The surface covered by the binder was a largely hydrophobic patch on a SAM-dependent methyltransferase from Campylobacterota, edged by a few charged residues. The sequence modelled may be one domain of the enzyme. Every structure and every binding effect described here was computed; none was measured.

Target, the methyltransferase: MIYQDAFSPAHNPLLWTKEFFADMAKISKADTILTTYSTAAAIRLGLYENGFFIFTHSAELMRTSTVASMKMIEGFNYIDMELKKERNPTARSLRDEAFL

Starting binder, an 86-residue minibinder: SNHFDGMSADDFVTYILNQIMEMGYSAMKTGDVEGAIAFTDRLIRLVERQIKRRSGEERKWLEELKKLLERLKRRLLIIREIQASQ

The two are predicted to dock like this:
């Protein structure tokens, strides 16, 4: 969970904005699989808004994580991001302009 | 020899992108912007080595990856400047 202090540089989300994920999407290919330990809605939304399908992953030694892929894949638990947005309509991706 | 030298370009790019995701998550939790800058520089050097070993479309792809890393570094430098001015 990211504690929202938009003016705290130590917790600045500029590394995880929708705009930065656009760069990552441009480099990614159909078989690219990205993972992060973050489960924050804002980070998942930023990836989803750039064309990634979003999944959860729980390994026997690991806590739940986020998996993102440019295509539907097997082996992970799919997250219906349209349903998530419907159930949490105020959640927003992180954006560069909010932190510049 | 470097074990990345035997890795396909696809696997290498995926590796770098996942390193970026993991570093960004850690940096957000700890606030260690200097560590993040240093790690990004190490990734740039890895990519530069692989650029030299490749040609054609793979080289072009790795050059775009390097540009992404350079933009990431610029974001980190902005964060550092904000921290220094606080």
């Amino acid at each position: 969970m990211i504690y929202q202090d938009a003016f705290s540089p130590a917790h600045n989300p500029l590394l995880w904005t929708k705009e930065f994920f656009a760069d990552m999407a441009k480099i990614s290919k159909a078989d690219t699989i990205l993972t992060t330990y973050s489960t924050a809605a804002a980070i998942r939304l930023g990836l989803y808004e750039n064309g990634f399908f979003i999944f959860t992953h729980s390994a026997e030694l690991m806590r739940t994580s986020t998996v993102a892929s440019m295509k539907m894949i097997e082996g992970f638990n799919y997250i219906d991001m349209e349903l998530k947005k419907e159930r949490n309509p105020t959640a927003r991706s992180l954006r560069d302009e909010a932190f510049l | 020899s470097n074990h990345f030298d035997g890795m396909s370009a696809d696997d290498f790019v995926t590796y770098i992108l996942n390193q970026i995701m993991e570093m960004g998550y850690s940096a957000m939790k700890t606030g260690d912007v200097e560590g993040a800058i240093a790690f990004t520089d190490r990734l740039i050097r890895l990519v530069e080595r692989q650029i030299k070993r490749r040609s054609g479309e793979e080289r072009k792809w790795l050059e775009e990856l390097k540009k992404l890393l350079e933009r990431l570094k610029r974001r980190l430098l902005i964060i550092r400047e904000i921290q220094a001015s606080q």

On the target, the patch ran from the loop around Leu14, Leu15 and Trp16, across the helix carrying Phe20, Asp23, Met24 and Ile27, to the strand at Leu34 to Thr36, with Asp96 at its margin. The binder met it with helices 1 and 3. From helix 1, Leu17, Ile20 and Met21 supplied hydrophobic contact. From helix 3, Leu68, Leu72 and Ile79 did the same, Arg71 and Arg75 formed salt bridges with Asp23 and Asp96, and the side chain of Trp61 hydrogen-bonded to the backbone of Ile27.

Each variant was built on the running best and compared with it. Its mutations were kept only if it surpassed that design.

### Variant 1: p.Ser1Asn + p.Ala27His

Binder Ser1, in the N-terminal loop, touched nothing on the target, while Ala27 in helix 1 only grazed Ala10 and Leu15. Predicted binding was improved, and both mutations entered the running best. Neither new residue held a lasting target contact. The binder settled differently, with Leu17 now against target Met1, Ile20 against Leu15 and Met21 against Asp5, while Asn18 lost its hydrogen bond to the Ile33 backbone. These contacts do not clearly explain the gain.

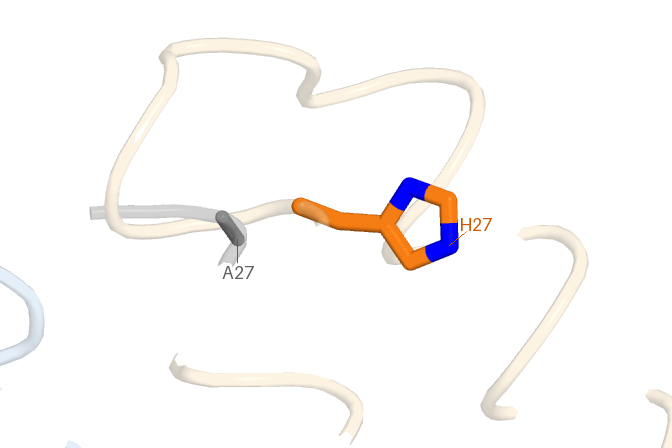
p.Ala27His, with the old side chain in gray and the new one in orange; the old binder is laid onto the new pose, and no target residue (blue elsewhere) is close enough to be drawn. The close-ups each come from a single predicted structure, whose polar contacts are dashed; the text goes by what most predictions agree on, which may be fewer bonds.

### Variant 2: p.Ile20Val + p.Leu68Met

Ile20 in helix 1 rested against target Leu15. Leu68 in helix 3 lay against Phe20, Asp23, Met24 and Ile27. The paired change was predicted to diminish binding, and the running best stood. Val20 met Phe20 instead of Leu15, and Met68 kept only Asp23 and Ile27. Reduced hydrophobic contact probably contributed, though the two mutations cannot be separated.

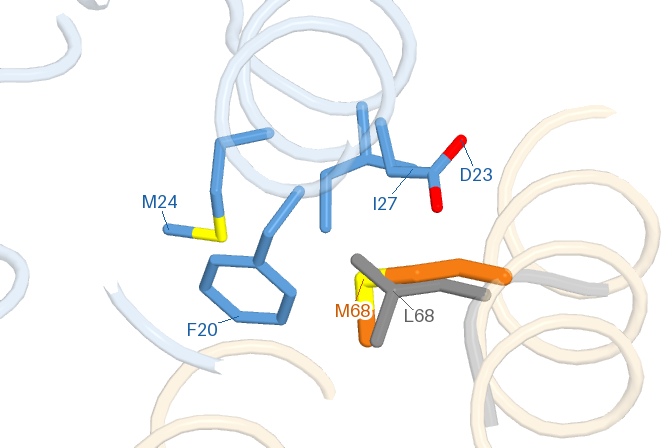
p.Leu68Met beside target Phe20, Asp23, Met24 and Ile27.

### Variant 3: p.Met21Asn + p.Glu64Lys

Met21, in helix 1, touched target Tyr3, Asp5, Phe7 and Leu15; Glu64, in helix 3, brushed Lys26 and Ile27. Predicted binding was unchanged, so neither mutation was carried forward. Asn21 kept Tyr3 and Asp5 but lost Phe7 and Leu15, and Lys64 made the same slight contacts as Glu64. The polar Asn was apparently acceptable near Tyr3 and Asp5, at least in this pairing.

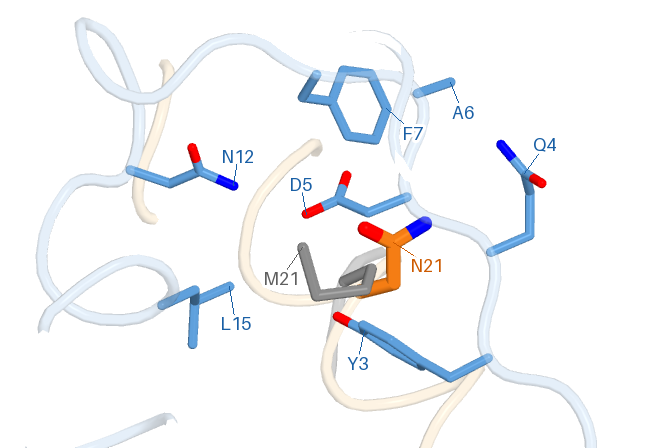
p.Met21Asn among target residues including Tyr3, Asp5, Phe7 and Leu15.

### Variant 4: p.Ile78Val

Ile78, in helix 3, pressed against Leu100 near the end of the target chain. By the score, the variant was neither superior nor inferior, and the running best stayed in place. Val78 held the same contact, which presumably reflects how similar the two hydrophobic side chains are.

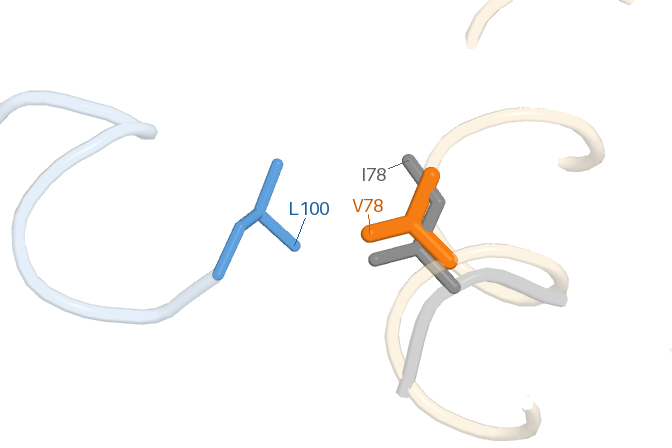
p.Ile78Val facing target Leu100.

### Variant 5: p.Ser26Asn + p.Trp61Leu

Ser26 in helix 1 made no target contact. Trp61 in helix 3 lay against Met1, Ile27 and Lys29, and its side chain hydrogen-bonded to the Ile27 backbone. The modelled interaction got weaker, and the running best was retained. Leu61 kept only Ile27, and Asn26 still touched nothing. Leu cannot form the hydrogen bond Trp made, a likely part of the loss.

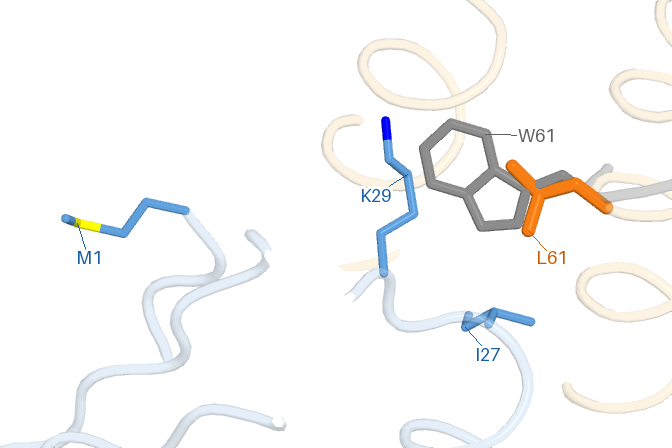
p.Trp61Leu near target Met1, Ile27 and Lys29.

### Variant 6: p.Asp10Gly + p.Glu64Arg

Asp10, early in helix 1, touched target Met1, and Glu64 brushed Lys26 and Ile27. Predicted affinity neither rose nor fell, and the mutations were set aside. Gly10 lost its contact, while Arg64 lay along Lys26 and hydrogen-bonded to its backbone. The new bond may have been offset by the nearness of two positive charges.

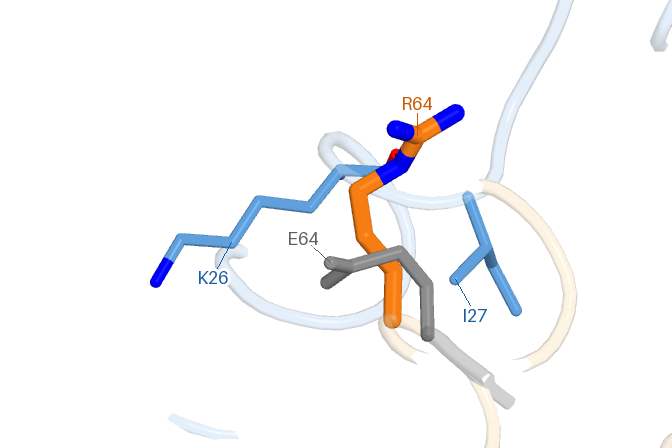
p.Glu64Arg beside target Lys26 and Ile27.

### Variant 7: p.Leu65Phe + p.Leu68Met

Leu65 in helix 3 just reached target Ile27, and its neighbour Leu68 covered Phe20, Asp23, Met24 and Ile27. Predicted binding was reduced, leaving the running best as it was. Phe65 gained firmer contact with Ile27, and Met68 kept all four of its partners, but Met28 in helix 1 lost Leu14 and Leu15. The larger Phe may have disturbed the fit, though this pairing cannot prove it.

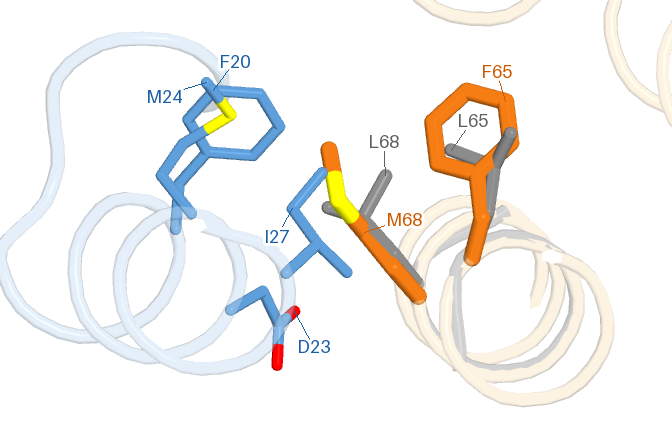
p.Leu65Phe and p.Leu68Met around target Phe20, Asp23, Met24 and Ile27.

### Variant 8: p.Glu64Tyr + p.Arg75Lys

Glu64 brushed target Lys26 and Ile27. Arg75, in helix 3, touched Leu14, Asp96 and Leu100 and formed salt bridges with Asp23 and Asp96. The variant scored level with the running best, which was kept. Tyr64 made fuller contact with Lys26 and Ile27, Lys75 retained the Asp96 salt bridge, and the binder shifted. Keeping a positive charge at position 75 probably helped preserve the interaction.

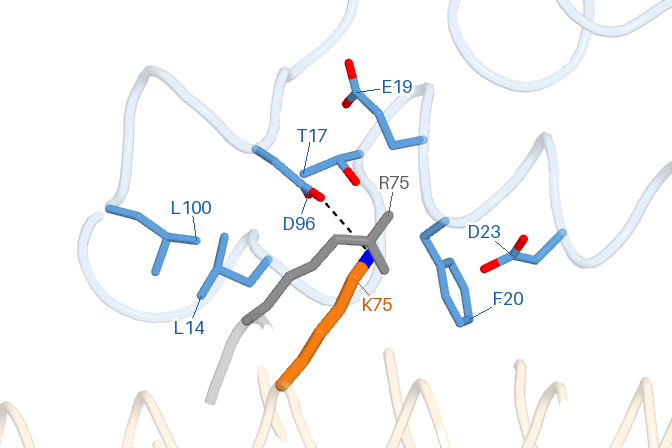
p.Arg75Lys near target residues including Asp23, Asp96 and Leu100.

### Variant 9: p.Met21Glu + p.Ile82Leu

Met21 touched target Tyr3, Asp5, Phe7 and Leu15, and Ile82, late in helix 3, rested on Leu100. Predicted affinity fell sharply, and neither mutation was retained. Glu21 merely grazed Ile2 and Ala6, Leu82 grazed Phe99, and the binder moved. Placing a negative charge at a site that had touched Asp5 and hydrophobic residues was probably unfavourable, but the share due to Leu82 is unknown.

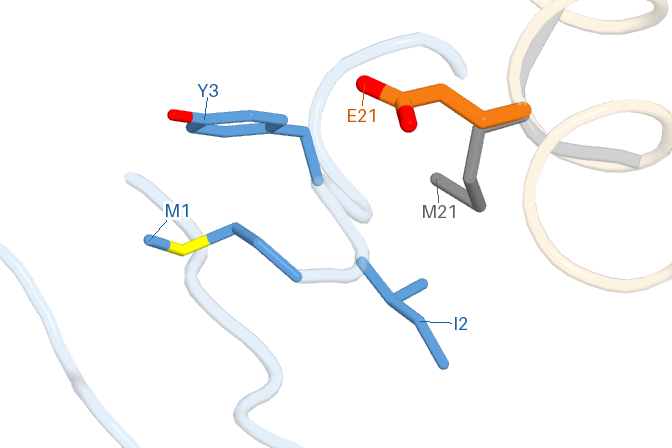
p.Met21Glu near target Met1, Ile2 and Tyr3, with the old binder laid onto the new pose.

### Variant 10: p.Tyr25Ile + p.Leu68Val

Tyr25 in helix 1 lay against target Phe7, and Leu68 against Phe20, Asp23, Met24 and Ile27. Predicted binding held steady, and the running best went forward unaltered. Ile25 only skimmed Trp16, Thr36 and Ser38, while Val68 kept Asp23 and Ile27. The binder also shifted, returning Leu17 to Leu34 and Asn18 to the Ile33 backbone; those contacts may have compensated for the losses.

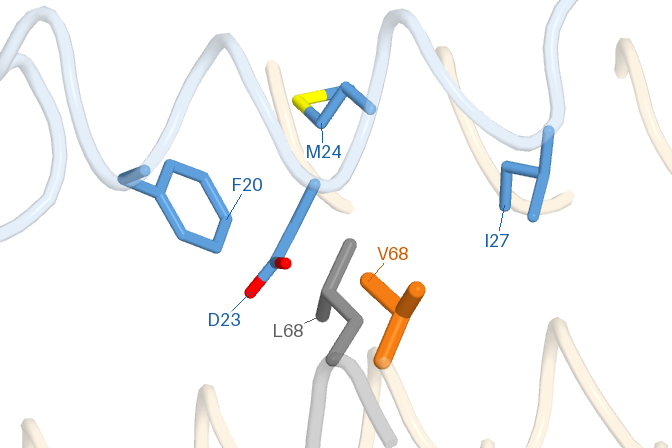
p.Leu68Val by target Phe20, Asp23, Met24 and Ile27.

### Variant 11: p.Met28Gln

Met28, near the end of helix 1, rested on target Asn12, Leu14 and Leu15. The substitution was inferior by the score and was dropped. Gln28 touched His11 and Asn12 but neither leucine. A polar side chain is probably a poorer match for that hydrophobic pair.

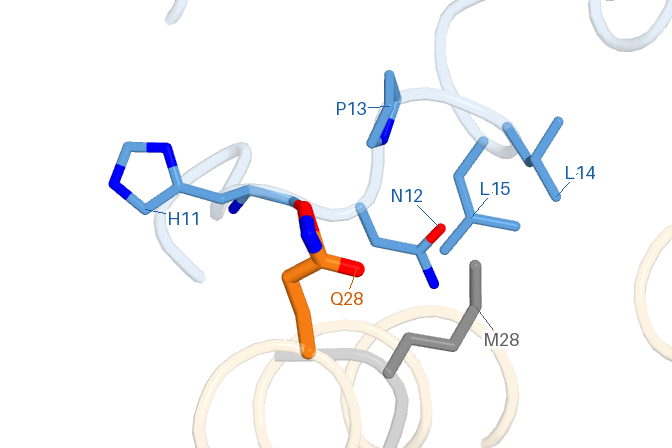
p.Met28Gln near target residues including His11, Asn12, Leu14 and Leu15.

### Variant 12: p.Asp10Ser + p.Lys29Gln

Asp10 touched target Met1, and Lys29, at the end of helix 1, lay against His11. No change in predicted binding followed, and the running best was unaffected. Ser10 only grazed Met1, but Gln29 kept His11. The contact at His11 evidently did not depend on Lys's charge.

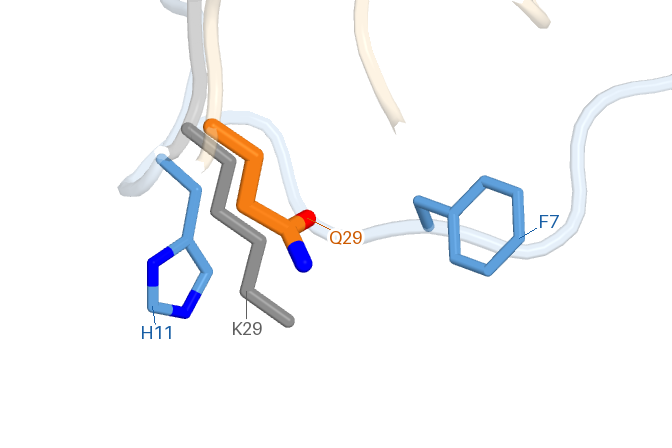
p.Lys29Gln near target Phe7 and His11.

### Variant 13: p.Asp10Asn + p.Trp61Leu

Asp10 touched target Met1. Trp61 lay against Met1, Ile27 and Lys29, with its side chain bonded to the Ile27 backbone. The pair was predicted to diminish binding, so the running best remained. Asn10 moved to Lys29, and Leu61 again kept only Ile27. Losing the Trp hydrogen bond is again a plausible cause, though Asn10 could have contributed.

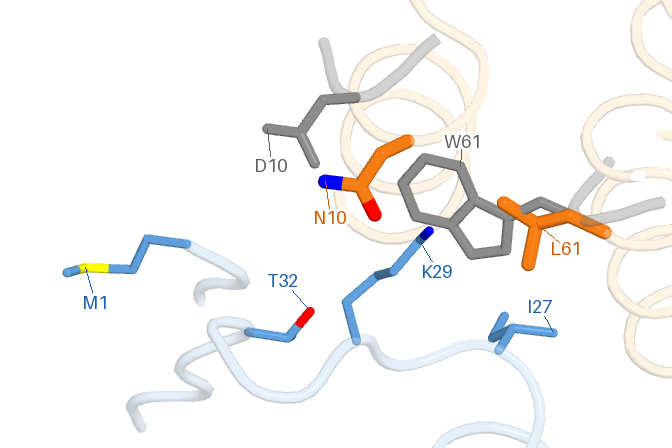
p.Asp10Asn and p.Trp61Leu near target Met1, Ile27, Lys29 and Thr32.

### Variant 14: p.Arg75Phe

Arg75 touched target Leu14, Asp96 and Leu100 and formed salt bridges with Asp23 and Asp96. The modelled interaction became much weaker, and the mutation was not kept. Phe75 still reached Leu14, Asp96 and Leu100, but both salt bridges were gone. An uncharged ring cannot pair with those acids, which probably accounts for much of the drop.

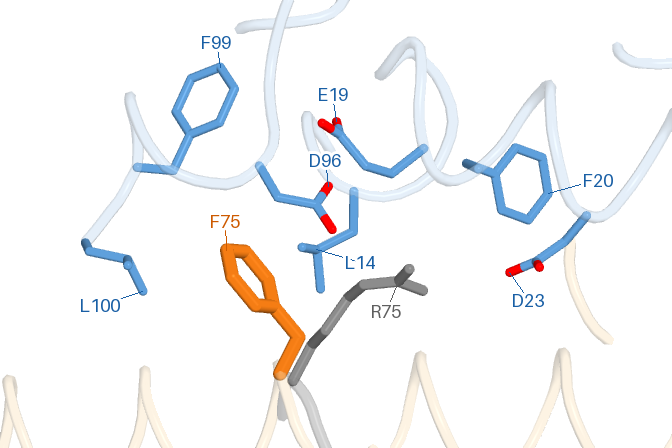
p.Arg75Phe near target residues including Leu14, Asp23, Asp96 and Leu100.

### Variant 15: p.Lys29Arg

Lys29 lay against target His11. Predicted affinity stayed where it was, and so did the running best. Arg29 kept the His11 contact and the positive charge, so little of the local chemistry had changed.

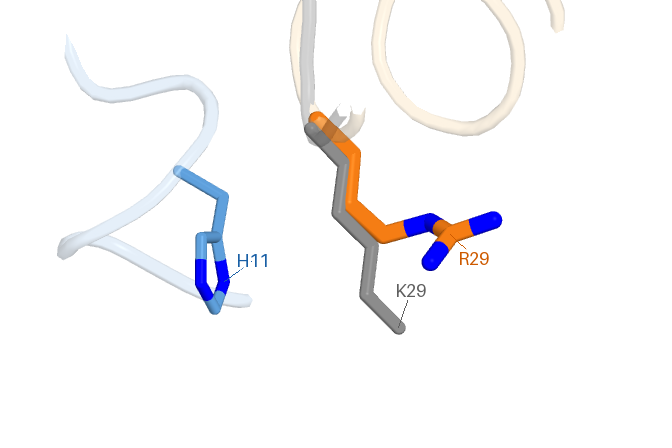
p.Lys29Arg beside target His11.

### Variant 16: p.Thr14Met + p.Met28Gly

Thr14 in helix 1 grazed target Met1 and Ile2, while Met28 rested on Asn12, Leu14 and Leu15. Predicted binding was greatly reduced, and both mutations were discarded. Met14 made firmer contact with Met1 and Ile2, but Gly28 only skimmed His11 and Asn12. Gly has no side chain to cover the leucines, a likely contributor to the loss.

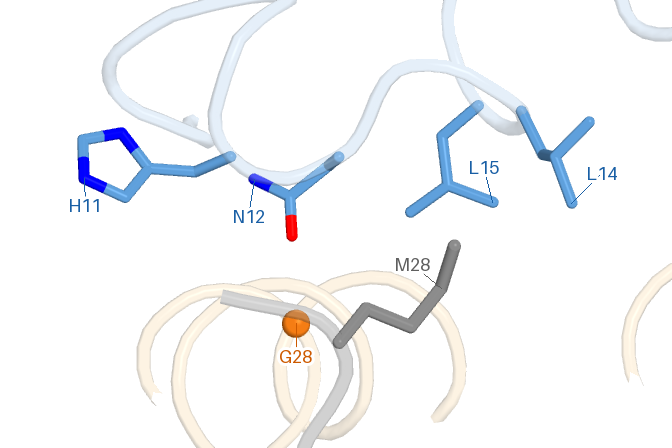
p.Met28Gly near target His11, Asn12, Leu14 and Leu15.

### Variant 17: p.Lys29Gln

Lys29 lay against target His11, and here it was changed alone. The score showed no meaningful difference, and the running best was kept. Gln29 held the same contact, consistent with a site where charge matters little.

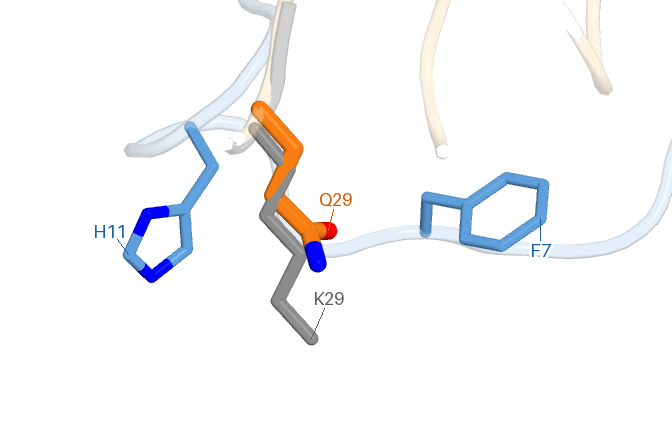
p.Lys29Gln, tested alone, near target Phe7 and His11.

### Variant 18: p.Asn18Asp + p.Arg75Glu

Asn18 in helix 1 brushed target Tyr3 and Gln4. Arg75 touched Leu14, Asp96 and Leu100 and bridged to Asp23 and Asp96. Predicted affinity fell by a large margin, and the pair was rejected. Asp18 touched nothing, Glu75 sat near the like-charged Asp96, and the binder shifted. Repulsion there, in place of attraction, is a probable cause, with Asp18's share unresolved.

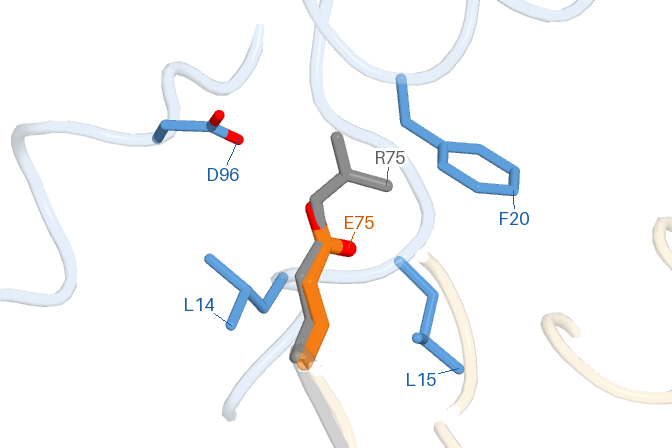
p.Arg75Glu near target Leu14, Leu15, Phe20 and Asp96, with the old binder laid onto the new pose.

### Variant 19: p.Leu72Ala

Leu72, in helix 3, rested on target Leu15. The mutation was predicted to boost binding and joined the running best. Ala72 met Phe20 instead, and the binder shifted, restoring Leu17 to Leu34 and Asn18 to the Ile33 backbone. The smaller side chain may have eased the fit, but similar shifts had accompanied variants with no gain, so the contacts do not settle the matter.

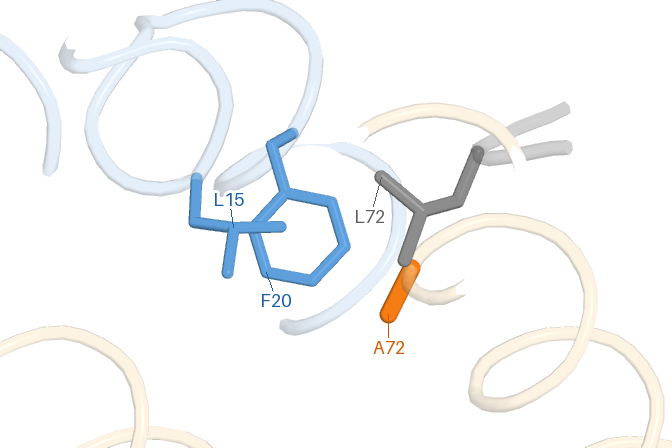
p.Leu72Ala near target Leu15 and Phe20.

### The overall best and its lessons

The last variant was the overall best, carrying p.Ser1Asn + p.Ala27His + p.Leu72Ala. Its predicted binding was far better than that of the starting design.

Final binder: NNHFDGMSADDFVTYILNQIMEMGYSHMKTGDVEGAIAFTDRLIRLVERQIKRRSGEERKWLEELKKLLERAKRRLLIIREIQASQ

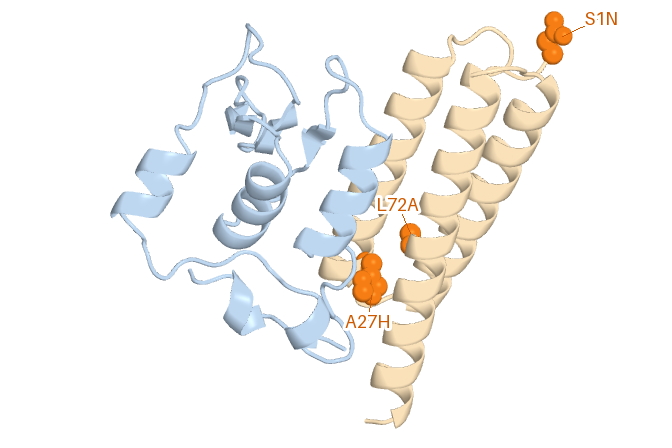
The whole final complex, with the target in pale blue, the binder in pale orange, and the side chains that differ from the start, at positions 1, 27 and 72, as orange spheres.

The predictions favored a binder that offers this target two hydrophobic helix faces and a few well-placed polar groups. The clearest requirement was a positive charge at position 75, facing target Asp96. Lys was tolerated there in a pair, Phe alone was much worse, and Glu was much worse alongside a second mutation. In the final model, Arg75 bridged to Asp96 and Arg71 to Asp23, although position 71 was never varied.

Position 28 favored Met, which covers the loop around Asn12. Gln alone weakened the prediction, and Gly did so strongly in company. Trp61 also appeared valuable for its hydrogen bond to the Ile27 backbone: both pairs containing Leu there lost ground. At position 68 a hydrophobic residue suited the Phe20 to Ile27 helix. Val was tolerated in one pair, while both pairs with Met did worse, so Met gained no support.

Size mattered as well as polarity. Ala was preferred to Leu at position 72, while Val matched Ile at 78. At position 21, Asn was tolerated in one pair, whereas the pair containing Glu fared badly, making a negative charge there a risk. Positions 10, 29 and 64 were more permissive, although 10 and 64 were only ever changed in pairs. The benefit of Asn1 and His27 belongs to the pair, and its cause remains open.

The predictions therefore favored keeping Arg75, Met28 and Trp61, filling the hydrophobic patch without crowding it, and avoiding negative charge opposite Asp96.